Student: How does a small helical binder grip a site where greasy side chains lie among charged ones? The target is an EthD domain-containing protein from Burkholderiales.

Target sequence: MVFAGEGILISSMEVRPDEEADFNEWFDREHLAERVAIPGFLEARRYESVGVPTRYLQIYNTTRFDVLNGAPYRAALANQTEWSDHHISRFIAPTRVVGRLVHSAGVARGVAVALMRLRPSGDPAMMPALAGVLEVLDQPGTASIHFVEADAGLSRPVTADSGYVGSEDCYVLIECTSEAAAGKIIARLGAPVEKYGELIDGRVFRYRMDIGASALAAR

Starting binder, a 68-residue minibinder: ARRRPWSPDDIPIQEFIRLIVEFLKVYEAEIARRGARTPEEKQAILDEVDAVFRAEVERRRARRRAAR

Modelled complex:
Amino acid sequence: MVFAGEGILISSMEVRPDEEADFNEWFDREHLAERVAIPGFLEARRYESVGVPTRYLQIYNTTRFDVLNGAPYRAALANQTEWSDHHISRFIAPTRVVGRLVHSAGVARGVAVALMRLRPSGDPAMMPALAGVLEVLDQPGTASIHFVEADAGLSRPVTADSGYVGSEDCYVLIECTSEAAAGKIIARLGAPVEKYGELIDGRVFRYRMDIGASALAAR
Amino acid sequence: ARRRPWSPDDIPIQEFIRLIVEFLKVYEAEIARRGARTPEEKQAILDEVDAVFRAEVERRRARRRAAR
Repeated sequence: MVFAGEGILISSMEVRPDEEADFNEWFDREHLAERVAIPGFLEARRYESVGVPTRYLQIYNTTRFDVLNGAPYRAALANQTEWSDHHISRFIAPTRVVGRLVHSAGVARGVAVALMRLRPSGDPAMMPALAGVLEVLDQPGTASIHFVEADAGLSRPVTADSGYVGSEDCYVLIECTSEAAAGKIIARLGAPVEKYGELIDGRVFRYRMDIGASALAAR
Repeated sequence: ARRRPWSPDDIPIQEFIRLIVEFLKVYEAEIARRGARTPEEKQAILDEVDAVFRAEVERRRARRRAAR
């Protein structure tokens, strides 16, 4: 299983260029590990967008969805370090998605992810169109495909300029062996899916690093 | 962005997303069960699963009409 748990937290943001080096030190050395240490978190992965300005993306996986509404997680959010308070208050255009991994195909991970955010229209013709998304698994460079249903209540923005992410959105994560493969997938899939839904955003992200809970437990 | 007009008969979007997921699971299971490899074999399965799920969507829409 590429994602072993049901719960998915996706966070993304840009940062001021003069904060970027310290922001990455904070995330890479302190913040990601603090989140993965929370009971029920399995792992977290960090990515950066292809192109400028750079956008950062984090995908957290939890055993169950309700971990992301649980007391240990809420306590962590309420008790940030000074370093965390500094960076979190300075995120530019942050988004936060709390959701469920509702379907996966393929067993491998890659070095890039194509992330598509779309809103279904309610037209039943969308179902066979999305079956076509699964066919890209046979395309060279595709490692796995994952569908995430967002929870509107828990996906509240962290700043006033965050976009609203409601239960009407789906996220499709496509793990790819290269950035080029991820780009081709977004170009291929946008029009077919958009005919029966709304493609809100589609992006390619390059892998940076990850932390698994098992590595923390071995300490 | 252009949306299909909402109707009181439409099933809730979250319920529709769950039907999408069930559709994908059934389609993949049928592909595997039948050993479908060619585009023609896959399309035949897709058409069968599509028909089943279109009927389910319409049944749910009909129940919503009756409940009003």

Tutor: It has to cover nonpolar surface without stranding polar groups away from water. All structures and binding effects here are computed predictions, not measurements. Edits are always to the binder, and residues numbered 100 or above belong to the target.

Student: Is Leu24Tyr, in the first helix, predicted to improve on the starting baseline?

Tutor: No, roughly equal, so the baseline stays. Leu24 packs against His103, Leu130, Ala131, Leu134 and Phe147. The variant docks differently, with tyrosine on the target's Ala37, Ile38 and Pro39, so the tie doesn't show that tyrosine fits the original pocket.

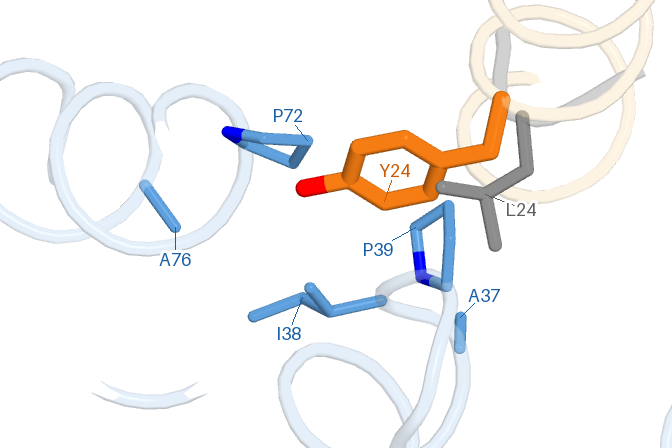
Leu24Tyr near the target's Ala37, Ile38 and Pro39, with the old binder laid onto the new pose, the old side chain gray, the new orange and target residues blue. Here and below, any dashes link polar atoms that lie close in one sampled model; the description keeps to bonds found in a majority of the models.

Student: How would you rate Asp50Tyr, in the second helix, for affinity?

Tutor: Positive, by prediction, and it becomes the baseline. Aspartate touches only Pro128. Tyrosine lies against Pro124, Ala125, Met127 and Pro128 and hydrogen-bonds to the Ala125 backbone. A ring probably suits this nonpolar stretch better than a charge does.

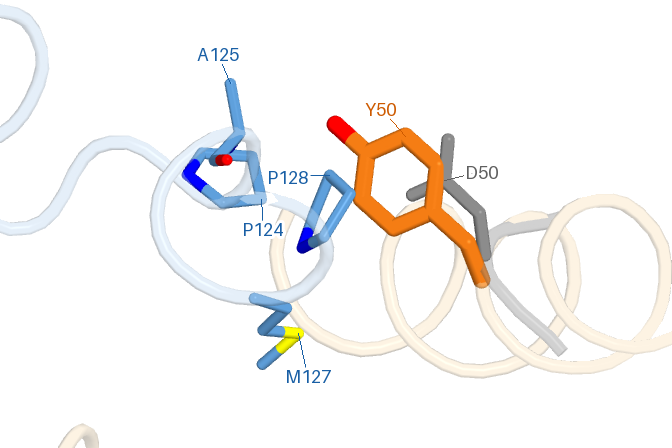
Asp50Tyr with target Pro124, Ala125, Met127 and Pro128.

Student: Does Ile17Phe, in the first helix, gain binding?

Tutor: Yes, it is predicted to, and we carry it forward. Isoleucine touches Pro120 and Glu149. Phenylalanine keeps Glu149 and reaches Val102, Phe147 and Cys170, apparently filling a hollow against the target's strands.

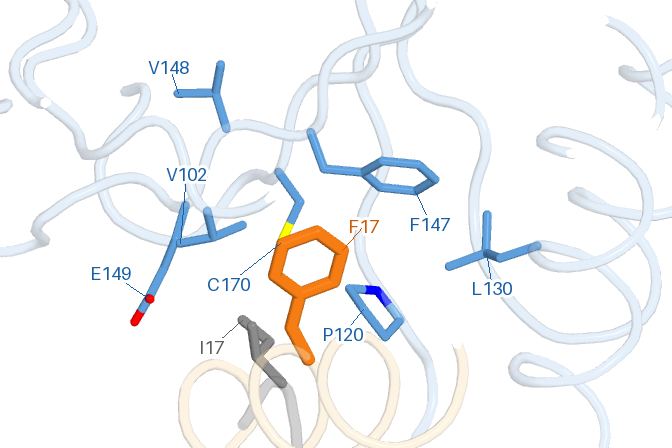
Ile17Phe with target Val102, Phe147, Glu149 and Cys170.

Student: Does Phe17Ser with Glu28Gln, both in the first helix, help or hurt?

Tutor: It hurts badly in the model. Serine gives up the ring's packing and only grazes Pro120 and Cys170. Gln28 keeps glutamate's hydrogen bond to His103 but loses contact with Leu134. The emptied hollow is the likelier cause, though the edits aren't separated.

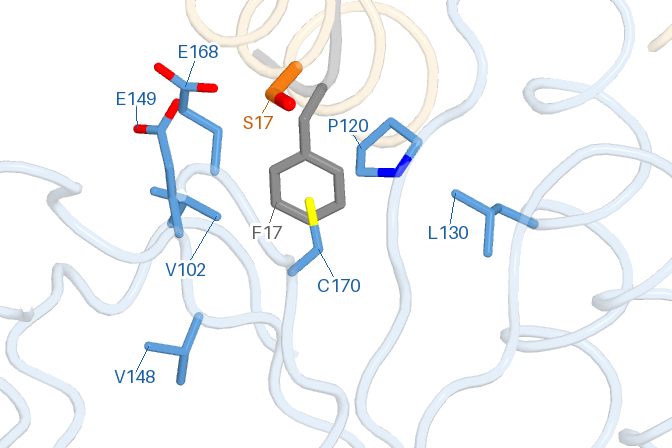
Phe17Ser with target Val102, Pro120 and Cys170.

Student: Is Ala1Met, at the binder's tip, an improvement?

Tutor: No, the prediction is about level, and we keep alanine. It just brushes Glu194, while methionine finds no lasting contact, so the extra nonpolar bulk seems to go unused.

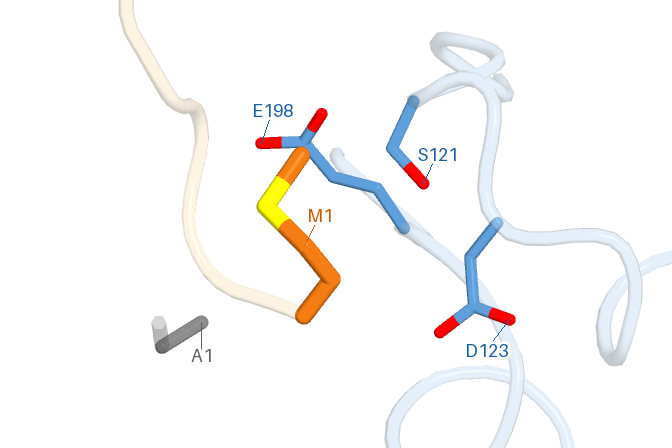
Ala1Met with target Ser121, Asp123 and Glu198, the old binder laid onto the new pose.

Student: How does Tyr27Trp, in the first helix, rate?

Tutor: Negative for predicted affinity. In the baseline, tyrosine rests on Ala131 and hydrogen-bonds to Glu135. Tryptophan touches Ala131, Leu134 and Glu135 but lacks that bond, and binder Lys42 loses its salt bridge to Glu135. Broader packing apparently can't repay those polar losses.

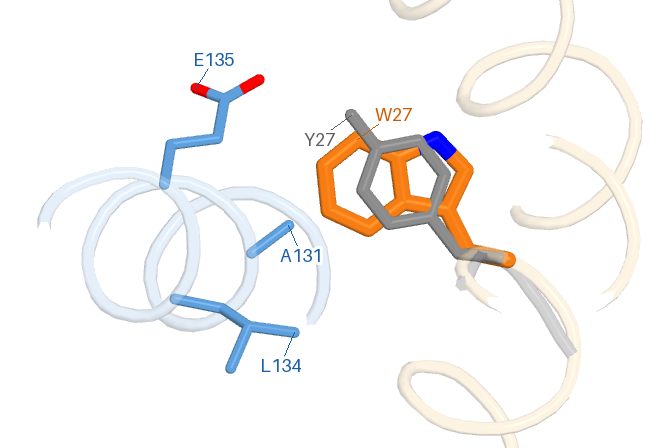
Tyr27Trp with target Ala131, Leu134 and Glu135.

Student: Does Phe17Tyr with Phe53Arg, one in each helix, gain binding?

Tutor: No, it loses a great deal of predicted binding. Tyr17 hydrogen-bonds to the Tyr171 backbone and touches Val148, but leaves Val102 and Phe147. Arg53 keeps phenylalanine's contact with Met127 and loses Pro124. Both edits bring polar groups onto greasy surface, and either could be responsible.

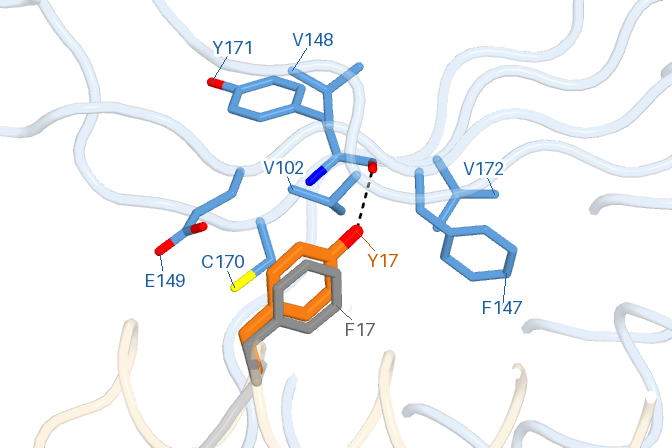
Phe17Tyr with target Val102, Phe147, Val148 and Tyr171.

Student: Does Tyr27Gln help or hurt?

Tutor: It hurts predicted binding. Glutamine scarcely reaches Met127 and Ala131, and both the hydrogen bond and Lys42's salt bridge to Glu135 disappear again. Taken with tryptophan, this suggests the position needs tyrosine's combination of ring and well-placed hydroxyl.

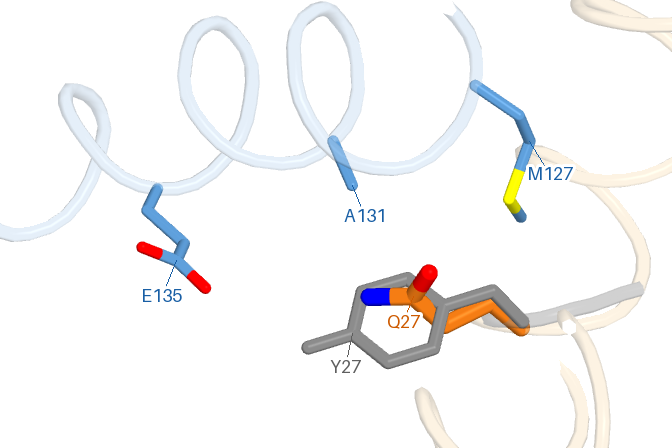
Tyr27Gln with target Met127, Ala131 and Glu135.

Student: Is Arg4Tyr, in the opening loop, with Gln43Arg, in the second helix, an improvement?

Tutor: Yes, a predicted improvement, and both enter the baseline. Arg4 only skims Ser121, Gly122 and Asp123, whereas tyrosine settles against Gly122, Asp123 and Pro124. Position 43 has no stable target contact either way. That points to the ring covering the target's loop, but neither edit is tested alone.

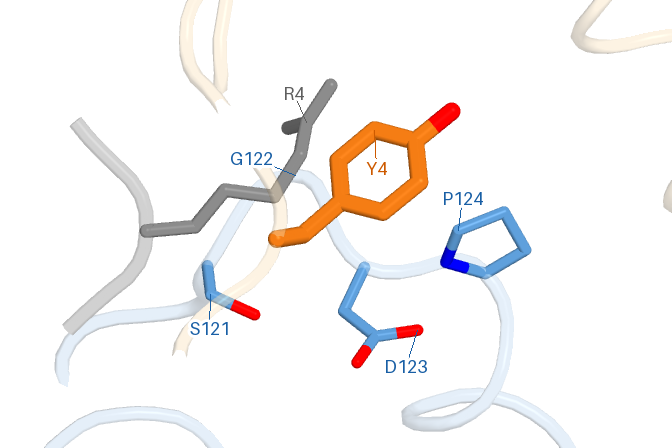
Arg4Tyr with target Ser121, Gly122, Asp123 and Pro124.

Student: How would you rate Leu46Phe, in the second helix?

Tutor: Strongly negative, as modelled. Leucine fits against Met127, Pro128 and Ala131, and phenylalanine loses Met127. Binder Phe17 also comes off Val102, Leu24 off Leu130, and Tyr27 off Ala131. The larger ring may prop the binder out of its seat.

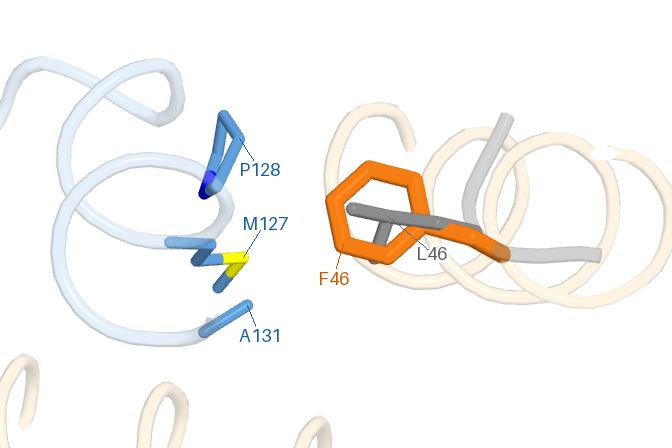
Leu46Phe with target Met127, Pro128 and Ala131.

Student: Does Phe17Met with Glu28Arg gain binding?

Tutor: No, computed binding falls sharply. Methionine retains only Pro120 and Cys170, giving up Val102, Phe147 and Glu149. Arg28 swaps the His103 hydrogen bond for one to the Ser104 backbone. A flexible chain may replace the ring poorly, but the charge reversal could matter too.

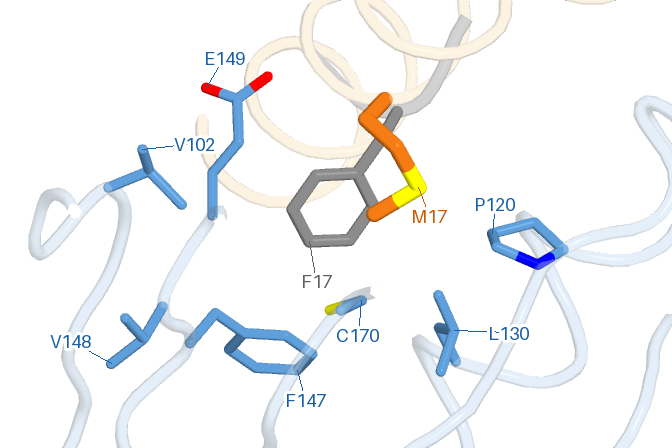
Phe17Met with target Val102, Pro120, Phe147 and Cys170.

Student: Does Ile20Leu, in the first helix, help or hurt?

Tutor: It hurts, according to the prediction. Both isomers touch Met126, Met127 and Leu130, so those contacts don't explain it. Binder Tyr4 slips off Gly122 and Asp123, and Phe16 off Ser121, hinting that the altered branching disturbs packing nearby.

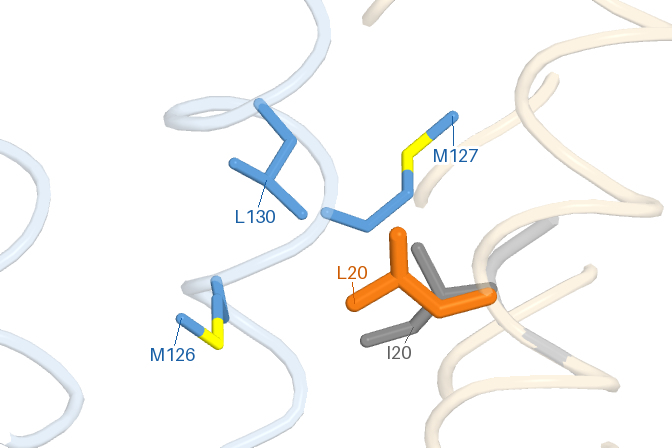
Ile20Leu with target Met126, Met127 and Leu130.

Student: Is Arg18Gln, in the first helix, with Leu46Lys an improvement?

Tutor: No, a large predicted step backward. Arg18 forms a salt bridge with Glu149, despite sitting near the like-charged Arg100, and Leu46 covers nonpolar surface. The variant has no reliable docked arrangement, so its contacts can't be read. Losing the bridge or putting a charge beside Met127 could each contribute.

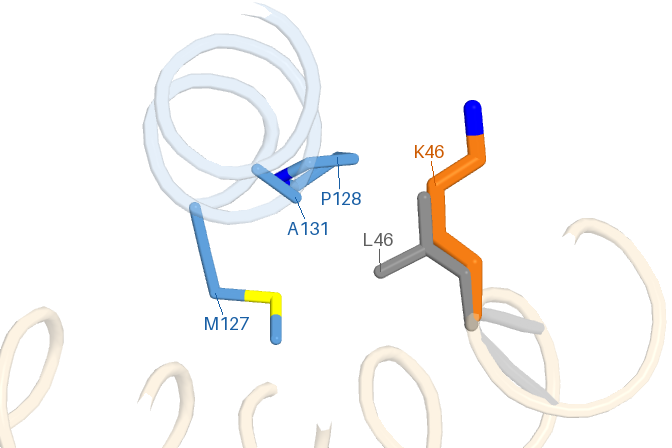
Leu46Lys with target Met127, Pro128 and Ala131, the variant laid onto the earlier design's pose.

Student: How does Lys25Tyr, in the first helix, rate?

Tutor: Strongly negative in the prediction. Lysine lies against His103 and hydrogen-bonds to the Val102 backbone. Tyrosine keeps only the His103 contact, so the bond to that strand may be what matters.

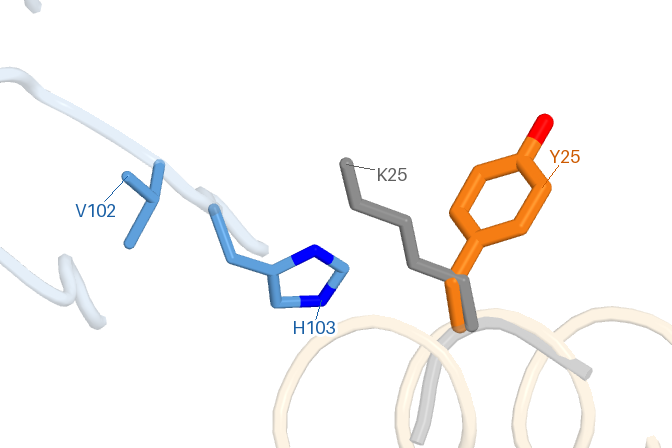
Lys25Tyr with target Val102 and His103.

Student: Does Phe17Arg gain binding?

Tutor: No, the predicted loss is large. Arginine forms a salt bridge with Glu149 and hydrogen-bonds to the backbones of Ser167 and Asp169, but abandons Val102, Pro120, Phe147 and Cys170. Binder Arg18 also loses its own bridge to Glu149. The new polar bonds seem poor compensation for an unfilled hollow.

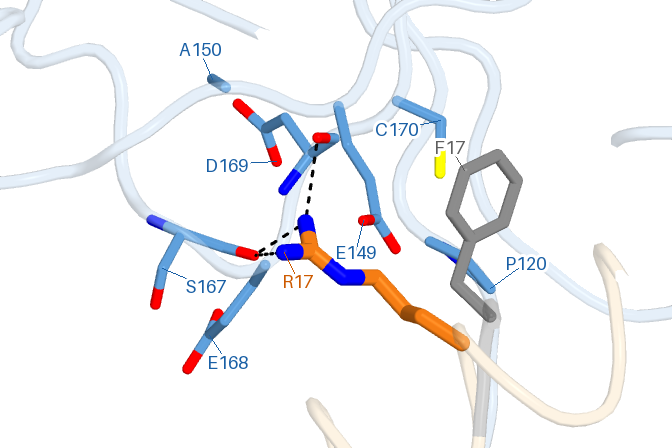
Phe17Arg with target Pro120, Glu149, Ser167, Asp169 and Cys170.

Student: Which design comes out best overall?

Tutor: The one carrying Arg4Tyr, Ile17Phe, Gln43Arg and Asp50Tyr. It is predicted to bind far better than the start, with a confidently modelled interface.

Final sequence: ARRYPWSPDDIPIQEFFRLIVEFLKVYEAEIARRGARTPEEKRAILDEVYAVFRAEVERRRARRRAAR

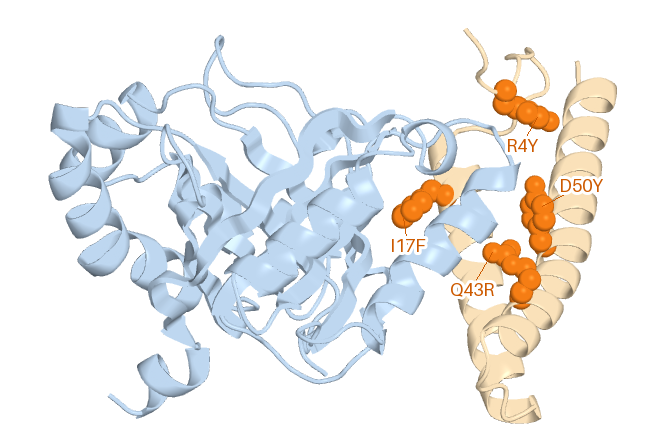
The whole final complex, with the target pale blue, the binder pale orange and side chains that differ from the start as orange spheres.

Student: So what does this target want from a binder?

Tutor: The predictions favor rings on particular patches: Phe17 against Val102, Phe147 and Cys170, Tyr50 along Pro124 to Pro128, and probably Tyr4 over the loop just before them. Around Met127 and Leu130 they favor keeping the aliphatic Ile20, Leu24 and Leu46. Phe16, Phe23 and Phe53 add nonpolar cover, though none is tested alone.

Around that core, they favor matched polar partners: Tyr27 with Glu135, Lys25 with the Val102 backbone and, less certainly, Arg18 with Glu149 and Glu28 with His103. They argue against a charge at 17, a bulky ring at 46, even an isomer swap at 20, and giving up the hydrogen bonds at 25 or 27 for a larger ring.